Review of a minibinder against a bacterial three-component ABC system middle component

The starting design is an 87-residue minibinder that lays its first and third helices against the middle component of a bacterial three-component ABC system, with its N-terminal loop running along a target helix. All structures here are computed, and the binding changes come from a prediction model's scoring of each interface rather than from measurement.

Target sequence: MTAWHERAHEERHLLNPAFCSVLLWQAGKGSFENFNSPRISLSFNEAFLILPLVLHQKTRNSLPSRLISSFPVWINDNPLVVESLPQLASSLVPYTKAAIIFGETGELFRFKGDEMLIILEREPDIRAMVRKTSNEVQQCMKKAHFLGKWFTHTGSPETIFTLLGIRP

Starting binder sequence: MKKELDFKEIKEFYKVSESLSKYFKKLLEAFLKLKKSGNFNYKNVLKEIAKIVAEIFEEEGEEEAKKVAKFLIQIAFTLAFYLEGEQ

This is the structural model for those sequences.
């Protein structure tokens, strides 16, 4: 929170619960589009990984653009990012909670049986909104979408957390 | 300040998220009404939060009400803080 507060004026607009709920929708959309994987939905726990990987500029910029870049290899190549991730994720829990509730209330998605179910009918409005946003917001949207596809491509939610060194 | 994700708390949040959305909708409507009338300030924000918390304790069993109210208060302050900063 202290680090976010020190950059808060520039990055506070990114902590908007409505914007963050759209980031979660983007991740769910990416996971849904990965038809060749063993799953096509994010778990509830994985929703808590999206904001910390996307909102922090250095972390966001470290993410690859293509699935050919494997998640385990990225973890090995980015030890400082992965080492800092648990604390960054913890600091963003209030914002992830708000984004989840805002998105469910706004009918962007719902969680059923631990699976994130996006509401595809919202896509035209979301696409129109995104086209009018800054480059930074568009990059956040792209990386959130990629994360969703990356996680389901990589494996189960348990595999994702194990690779990140994050255990309940 | 926690140094890592608290999955026990996250699981509790998941269990009440659907019920929480009902009360959040009422809270959001109340905050938007305050903004329209020019009365969006900490005194009135706290008053609206207290009204919804009282409603939770009237409608839910005691143990469920404690959980829902805890999470509602957290989300309400996150929302209020953001809405104040975006004026």
């Amino acid at each position: 929170m202290t680090a976010w507060h020190e950059r808060a004026h520039e990055e506070r607009h990114l902590l908007n619960p409505a914007f963050c709920s759209v980031l979660l929708w983007q991740a769910g959309k990416g996971s849904f589009e990965n038809f060749n994987s063993p799953r096509i939905s994010l778990s509830f726990n994985e929703a808590f990984l999206i904001l910390p990987l996307v909102l922090h500029q250095k972390t966001r910029n470290s993410l690859p653009s293509r699935l050919i870049s494997s998640f385990p290899v990225w973890i090995n190549d980015n030890p400082l990012v992965v080492e800092s991730l648990p604390q960054l994720a913890s600091s963003l829990v209030p914002y992830t909670k708000a984004a989840i509730i805002f998105g469910e209330t706004g009918e962007l998605f719902r969680f059923k049986g631990d699976e994130m179910l996006i509401i595809l009918e919202r896509e035209p409005d979301i696409r129109a909104m995104v086209r009018k946003t800054s480059n930074e917001v568009q990059q956040c949207m792209k990386k959130a979408h990629f994360l969703g596809k990356w996680f389901t491509h990589t494996g189960s939610p348990e595999t994702i957390f194990t690779l990140l060194g994050i255990r309940p | 300040m926690k140094k890592e994700l608290d999955f026990k708390e996250i699981k509790e949040f998941y269990k009440v998220s659907e019920s929480l959305s009902k009360y959040f909708k009422k809270l959001l409507e109340a905050f938007l009404k305050l903004k329209k009338s020019g009365n969006f300030n900490y005194k009135n924000v706290l008053k609206e939060i207290a009204k919804i918390v009282a409603e939770i304790f009237e409608e839910e069993g005691e143990e469920e009400a404690k959980k829902v109210a805890k999470f509602l208060i957290q989300i309400a302050f996150t929302l209020a803080f953001y809405l104040e900063g975006e004026q």

The binder's opening loop makes backbone hydrogen bonds to target Gln87 and Ser90. On helix 1, Phe7 rests against the target's C-terminal residues, Ile10 and Phe13 cover target Phe44 and Phe48, and Leu20 and Phe24 meet target Ile101. Helix 3 crosses target Tyr95, Lys97 and Ala98 and reaches the target's N-terminal region through Phe81 and Tyr82. Binder Glu9 forms a salt bridge with target Lys97. This design is the first baseline, and each variant is made from the baseline current at the time.

S21Y, on helix 1, gives a poorer predicted binder. Ser21 only grazes target Ile101, Glu104 and Thr105, and the tyrosine, for all its size, merely brushes Ile101 and Thr105. Binder Tyr14 gains a hydrogen bond to the backbone of target Gly113, but the new ring seems to find no useful seat. Serine stays.

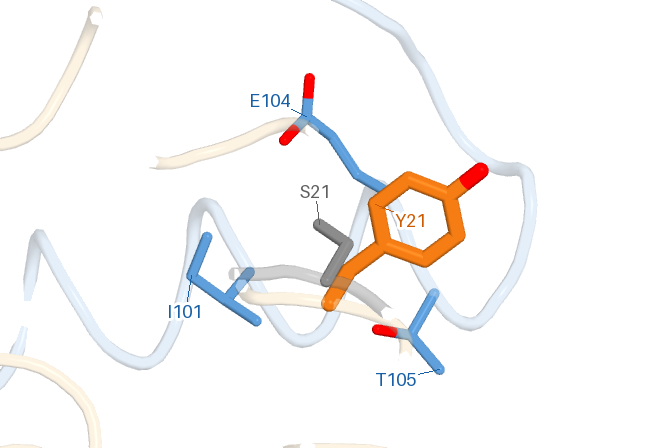
S21Y beside target Ile101, Glu104 and Thr105, with the old side chain in gray, the new one in orange and target residues in blue. Dashes in these pictures mark polar contacts in a single prediction; the discussion ignores those that don't recur across predictions.

F24Y, a turn further along helix 1, is predicted to strengthen binding greatly. Both rings lie against target Ile101, Phe102 and Thr105, so the immediate contacts do not explain the gain. Elsewhere, binder Leu79 now meets target Phe102, binder Tyr82 meets target Ala18, and binder Tyr14 bonds to the backbone of target Gly113. The added hydroxyl may favor a closer overall seating. This variant becomes the baseline.

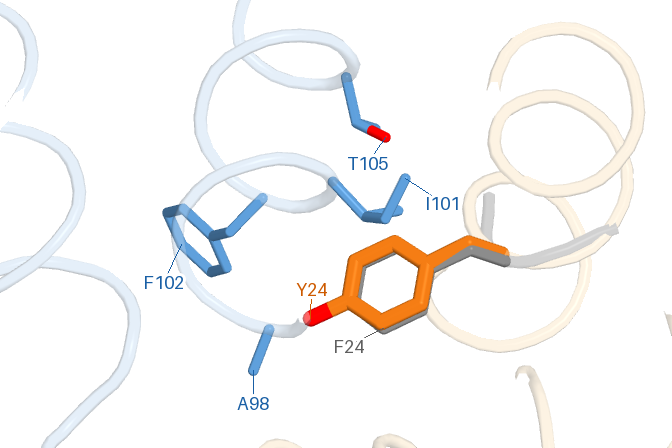
F24Y with target Ala98, Ile101, Phe102 and Thr105.

The combination of Y14W, L20F, K25N and Q74L is far inferior by the score. In the baseline, Tyr14 touches target Phe44 and bonds to the backbone of Gly113 and Asp114, Leu20 and Lys25 rest on target Ile101 and Thr105 respectively, and Gln74 bonds to target Lys97. The variant cannot be placed reliably on the target. Added bulk and the removal of hydrogen-bonding groups could both contribute, and the set is dropped.

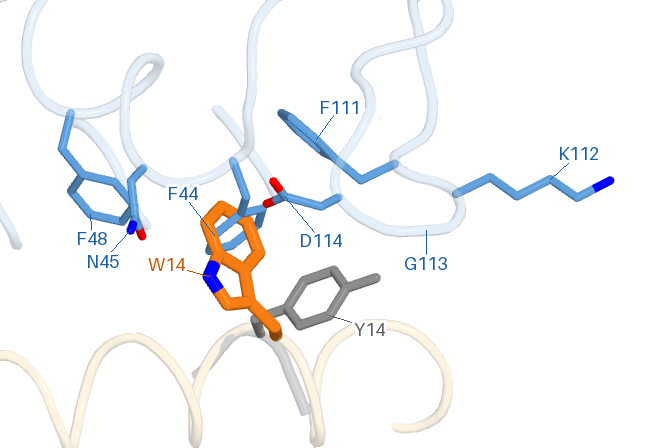
Y14W laid onto the earlier pose, near target Phe44, Phe48, Gly113 and Asp114.

S21V makes a better predicted binder. In the current baseline Ser21 hydrogen bonds to target Glu104; valine gives that up and packs against target Ile101, Glu104 and Thr105. Binder Thr78 also picks up contact with target Ala98. Taken with the tyrosine result, this suggests a shallow site that suits a compact nonpolar group better than a long aromatic one. Val21 is carried forward.

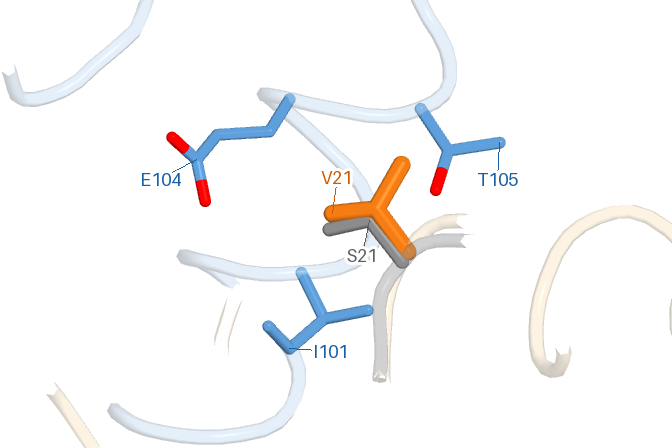
S21V with target Ile101, Glu104 and Thr105.

Y24A is predicted to impair binding severely. Alanine removes the ring that spans target Ile101, Phe102 and Thr105, and no dependable bound arrangement emerges. Because the mutation stands alone, it marks position 24 as a likely anchor, where a methyl group cannot cover the same nonpolar surface. The baseline keeps Tyr24.

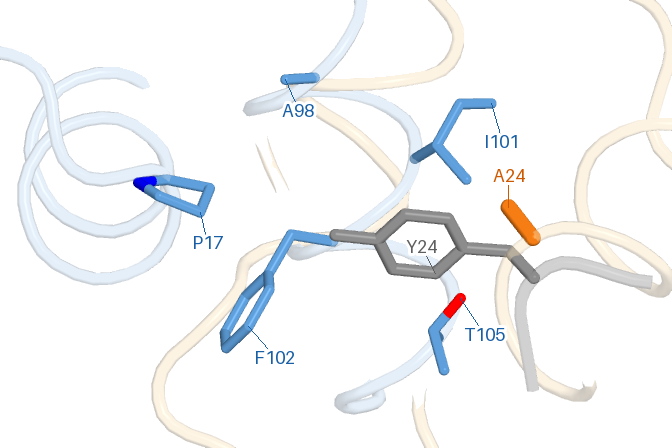
Y24A laid onto the earlier pose, with target Ile101, Phe102 and Thr105 nearby.

F13V, Y14W, Y24F and I75Y together yield a much poorer predicted binder. Baseline Phe13 reaches target Phe44, Phe48, Lys97, Ile100 and Ile101, while Ile75 fits against target Lys97, Ala98 and Ile101. The variant's placement is too uncertain to read new contacts. Valine may leave a gap and the larger rings may crowd their neighbors, while Y24F undoes an earlier gain. No single cause can be separated out, and none of the four is kept.

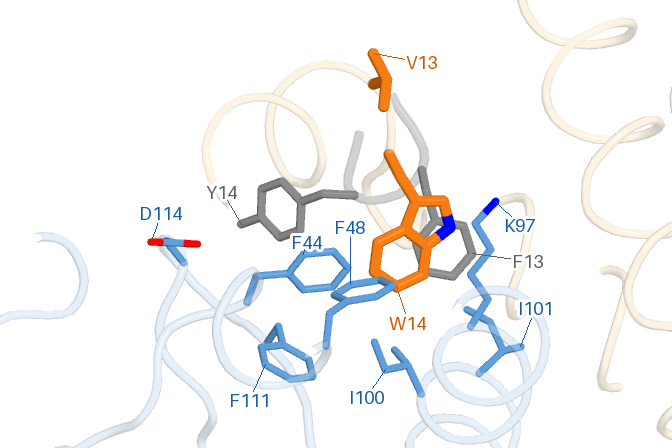
Y14W and F13V laid onto the earlier pose, near target Phe44, Phe48, Ile101 and Asp114.

With S17I, K35L, Q74E and T78I, the design is superior by the score. Ser17 on helix 1 hardly reaches the target, whereas Ile17 lies against target Phe44 and Ile101. On helix 3, Glu74 turns a hydrogen bond with target Lys97 into a salt bridge and also touches Pro94. Ile78 retains threonine's contacts with target Tyr95 and Ala98 and adds Pro17 and Pro94. Position 35 has no lasting target contact in either form. Binder Leu5 loses target Phe48, and binder Val21 loses target Glu104. Wider nonpolar coverage and the charge pair plausibly outweigh those losses, though their shares are unknown. All four mutations enter the baseline.

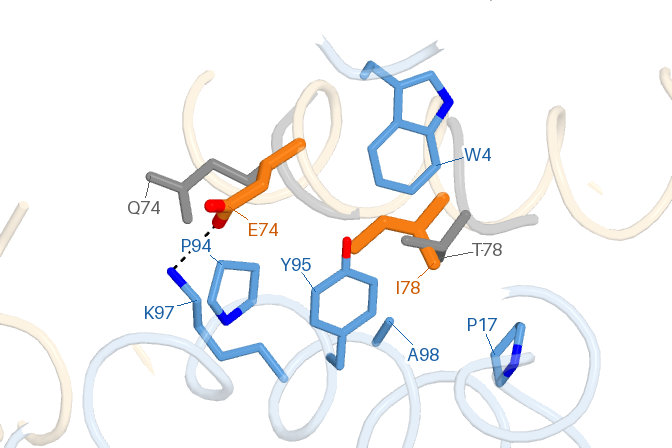
T78I and Q74E with target Pro17, Pro94, Tyr95, Lys97 and Ala98.

E9D, F13W, L20F and F81V are jointly predicted to weaken binding sharply. The shorter Asp9 loses the salt bridge to target Lys97, Trp13 no longer touches target Phe48, and Val81 gives up the ring's contacts with target Trp4, Ala8 and Arg12. Phe20 meets target Ile101 just as leucine does. Binder Phe7 trades target Ile166 and Arg167 for Phe48, binder Ile10 gains target Val93, and binder Tyr14 loses its bond to target Asp114. The damage appears spread over several sites, and the baseline stands.

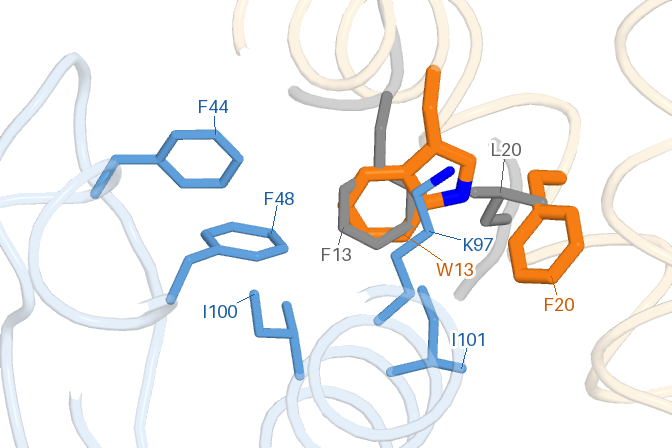
F13W and L20F with target Phe44, Phe48, Lys97, Ile100 and Ile101.

Y14N leaves predicted binding about the same. Asparagine still touches target Phe44 and bonds to the backbone of Gly113, although the bond to Asp114 goes. An aromatic ring therefore seems dispensable at this helix 1 position. Tyr14 remains in the baseline.

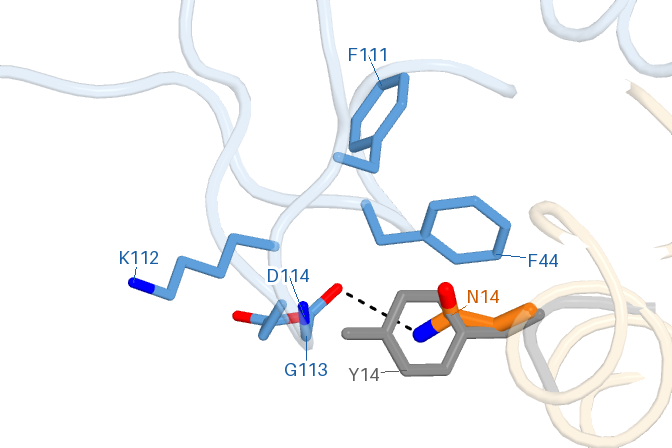
Y14N beside target Phe44 and the stretch from Phe111 to Asp114.

K3R, in the opening loop, scores roughly level with the baseline. Lysine and arginine both hold target Gln87 through a bond between the two backbones, which probably explains why exchanging one long, positive side chain for another matters so little. The mutation is not adopted.

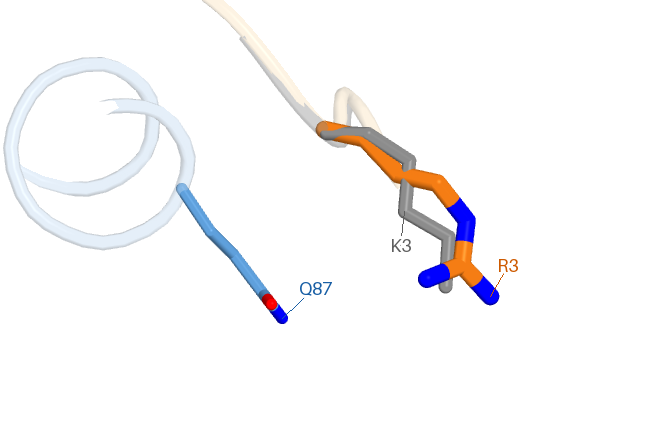
K3R next to target Gln87.

A variant carrying F13Q, F71Y, I78V and L79P is a far poorer predicted binder. Glutamine puts a polar group where Phe13 covers a largely hydrophobic patch. On helix 3, the mutations alter the ring against target Lys97, shorten the side chain between target Pro17 and Pro94, and replace the leucine on target Phe102 with proline, which tends to break helices. With no trustworthy model of the complex, these remain possible causes only. The variant is set aside.

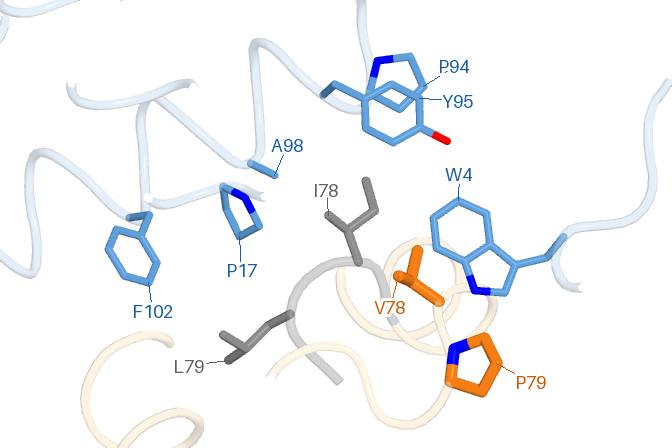
I78V and L79P laid onto the earlier pose, near target Pro17, Pro94, Tyr95 and Phe102.

I10V, F13Y, L20N and E74Q, made together, are predicted to impair binding heavily. They trim the side chain on target Phe44 and Phe48, add a hydroxyl to the central ring, put an amide where leucine meets target Ile101, and remove a charge paired with target Lys97. The binder's position is again unresolved. A poorer match to the nonpolar surface is a reasonable guess, and the baseline is unchanged.

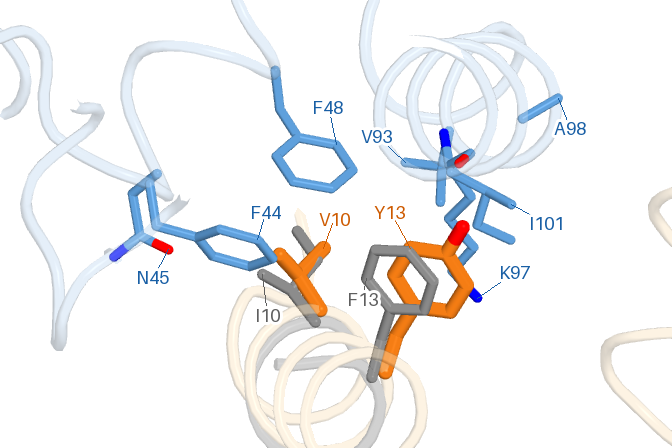
F13Y and I10V among target Phe44, Phe48, Val93, Lys97 and Ile101.

Y14F makes no appreciable difference to the score. Phenylalanine touches target Phe44 and Gly113 but lacks the hydroxyl that bonds to the backbone of Gly113 and Asp114. Alongside Y14N, this suggests that either the ring or the hydrogen bonding can be spared. Tyrosine is retained.

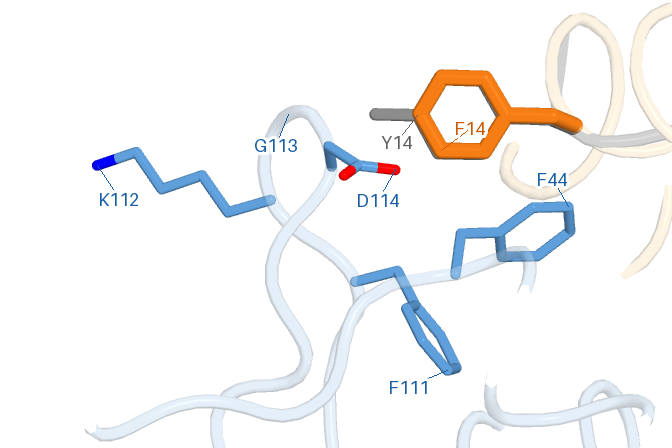
Y14F with target Phe44, Phe111, Lys112, Gly113 and Asp114.

The set I10R, Y24F, F81A and Y82H proves greatly inferior by the score. Arg10 keeps target Phe48 and bonds to Asn45 and the backbone of Pro168, but leaves Phe44. Phe24 has the same partners as tyrosine. Ala81 loses target Trp4, Ala8 and Arg12, and His82 gains a bond to target Asn16 while losing Ala18. Binder Glu4 exchanges its backbone bond to target Ser90 for a salt bridge with Arg167, and binder Phe7 loses target Asn45 and Phe161. The new polar links apparently cannot repay the lost packing and the reversal at position 24, so the set is discarded.

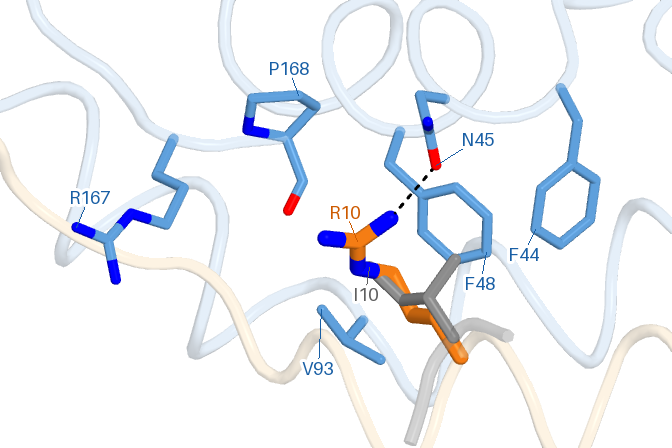
I10R with target Phe44, Asn45, Phe48, Arg167 and Pro168.

K2Q is predicted to bind about as well as the baseline. Lys2 only skims target Ser90, and glutamine is similarly marginal beside target Gln87, consistent with a loop side chain that contributes little. Lysine stays.

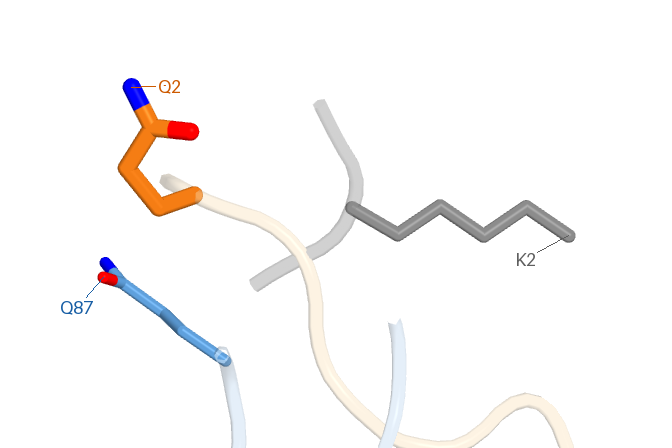
K2Q near target Gln87, with the old binder laid onto the new pose.

The best design overall carries S17I, S21V, F24Y, K35L, Q74E and T78I. It is a far better predicted binder than the start, and its interface is modelled with confidence.

Final binder sequence: MKKELDFKEIKEFYKVIESLVKYYKKLLEAFLKLLKSGNFNYKNVLKEIAKIVAEIFEEEGEEEAKKVAKFLIEIAFILAFYLEGEQ

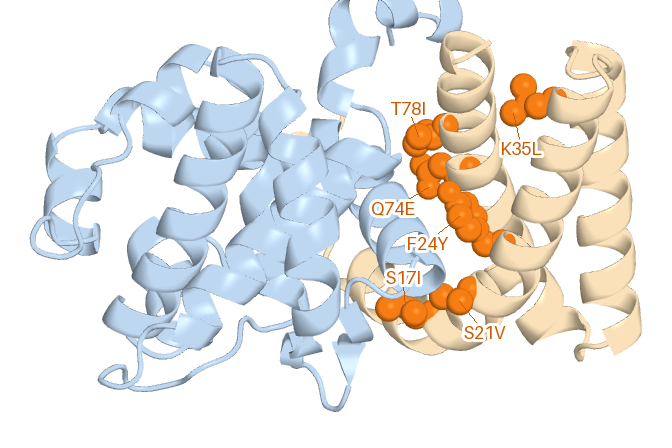
The final complex, with the target in pale blue, the binder in pale orange and the side chains that differ from the start as orange spheres.

The predictions favor a binder that covers the target's hydrophobic surface from Phe44 and Phe48 across to Ile101 and Phe102. The clearest preferences are tyrosine at binder position 24, well ahead of phenylalanine or alanine, and a compact valine at 21. Contacts and grouped mutations support, less directly, phenylalanines at 7, 13 and 81, tyrosine at 82, aliphatic side chains at 10, 17, 20, 75, 78 and 79, and glutamates at 9 and 74 to pair with target Lys97. Binder positions 2, 3 and 14 tolerate the single substitutions tried, although tryptophan at 14 appears only in much poorer predicted binders. The predictions argue against a large ring at 21 or removal of the ring at 24 and, more tentatively, against replacing Phe13, shrinking Phe81, putting proline in helix 3 or trading hydrophobic packing for polar contacts.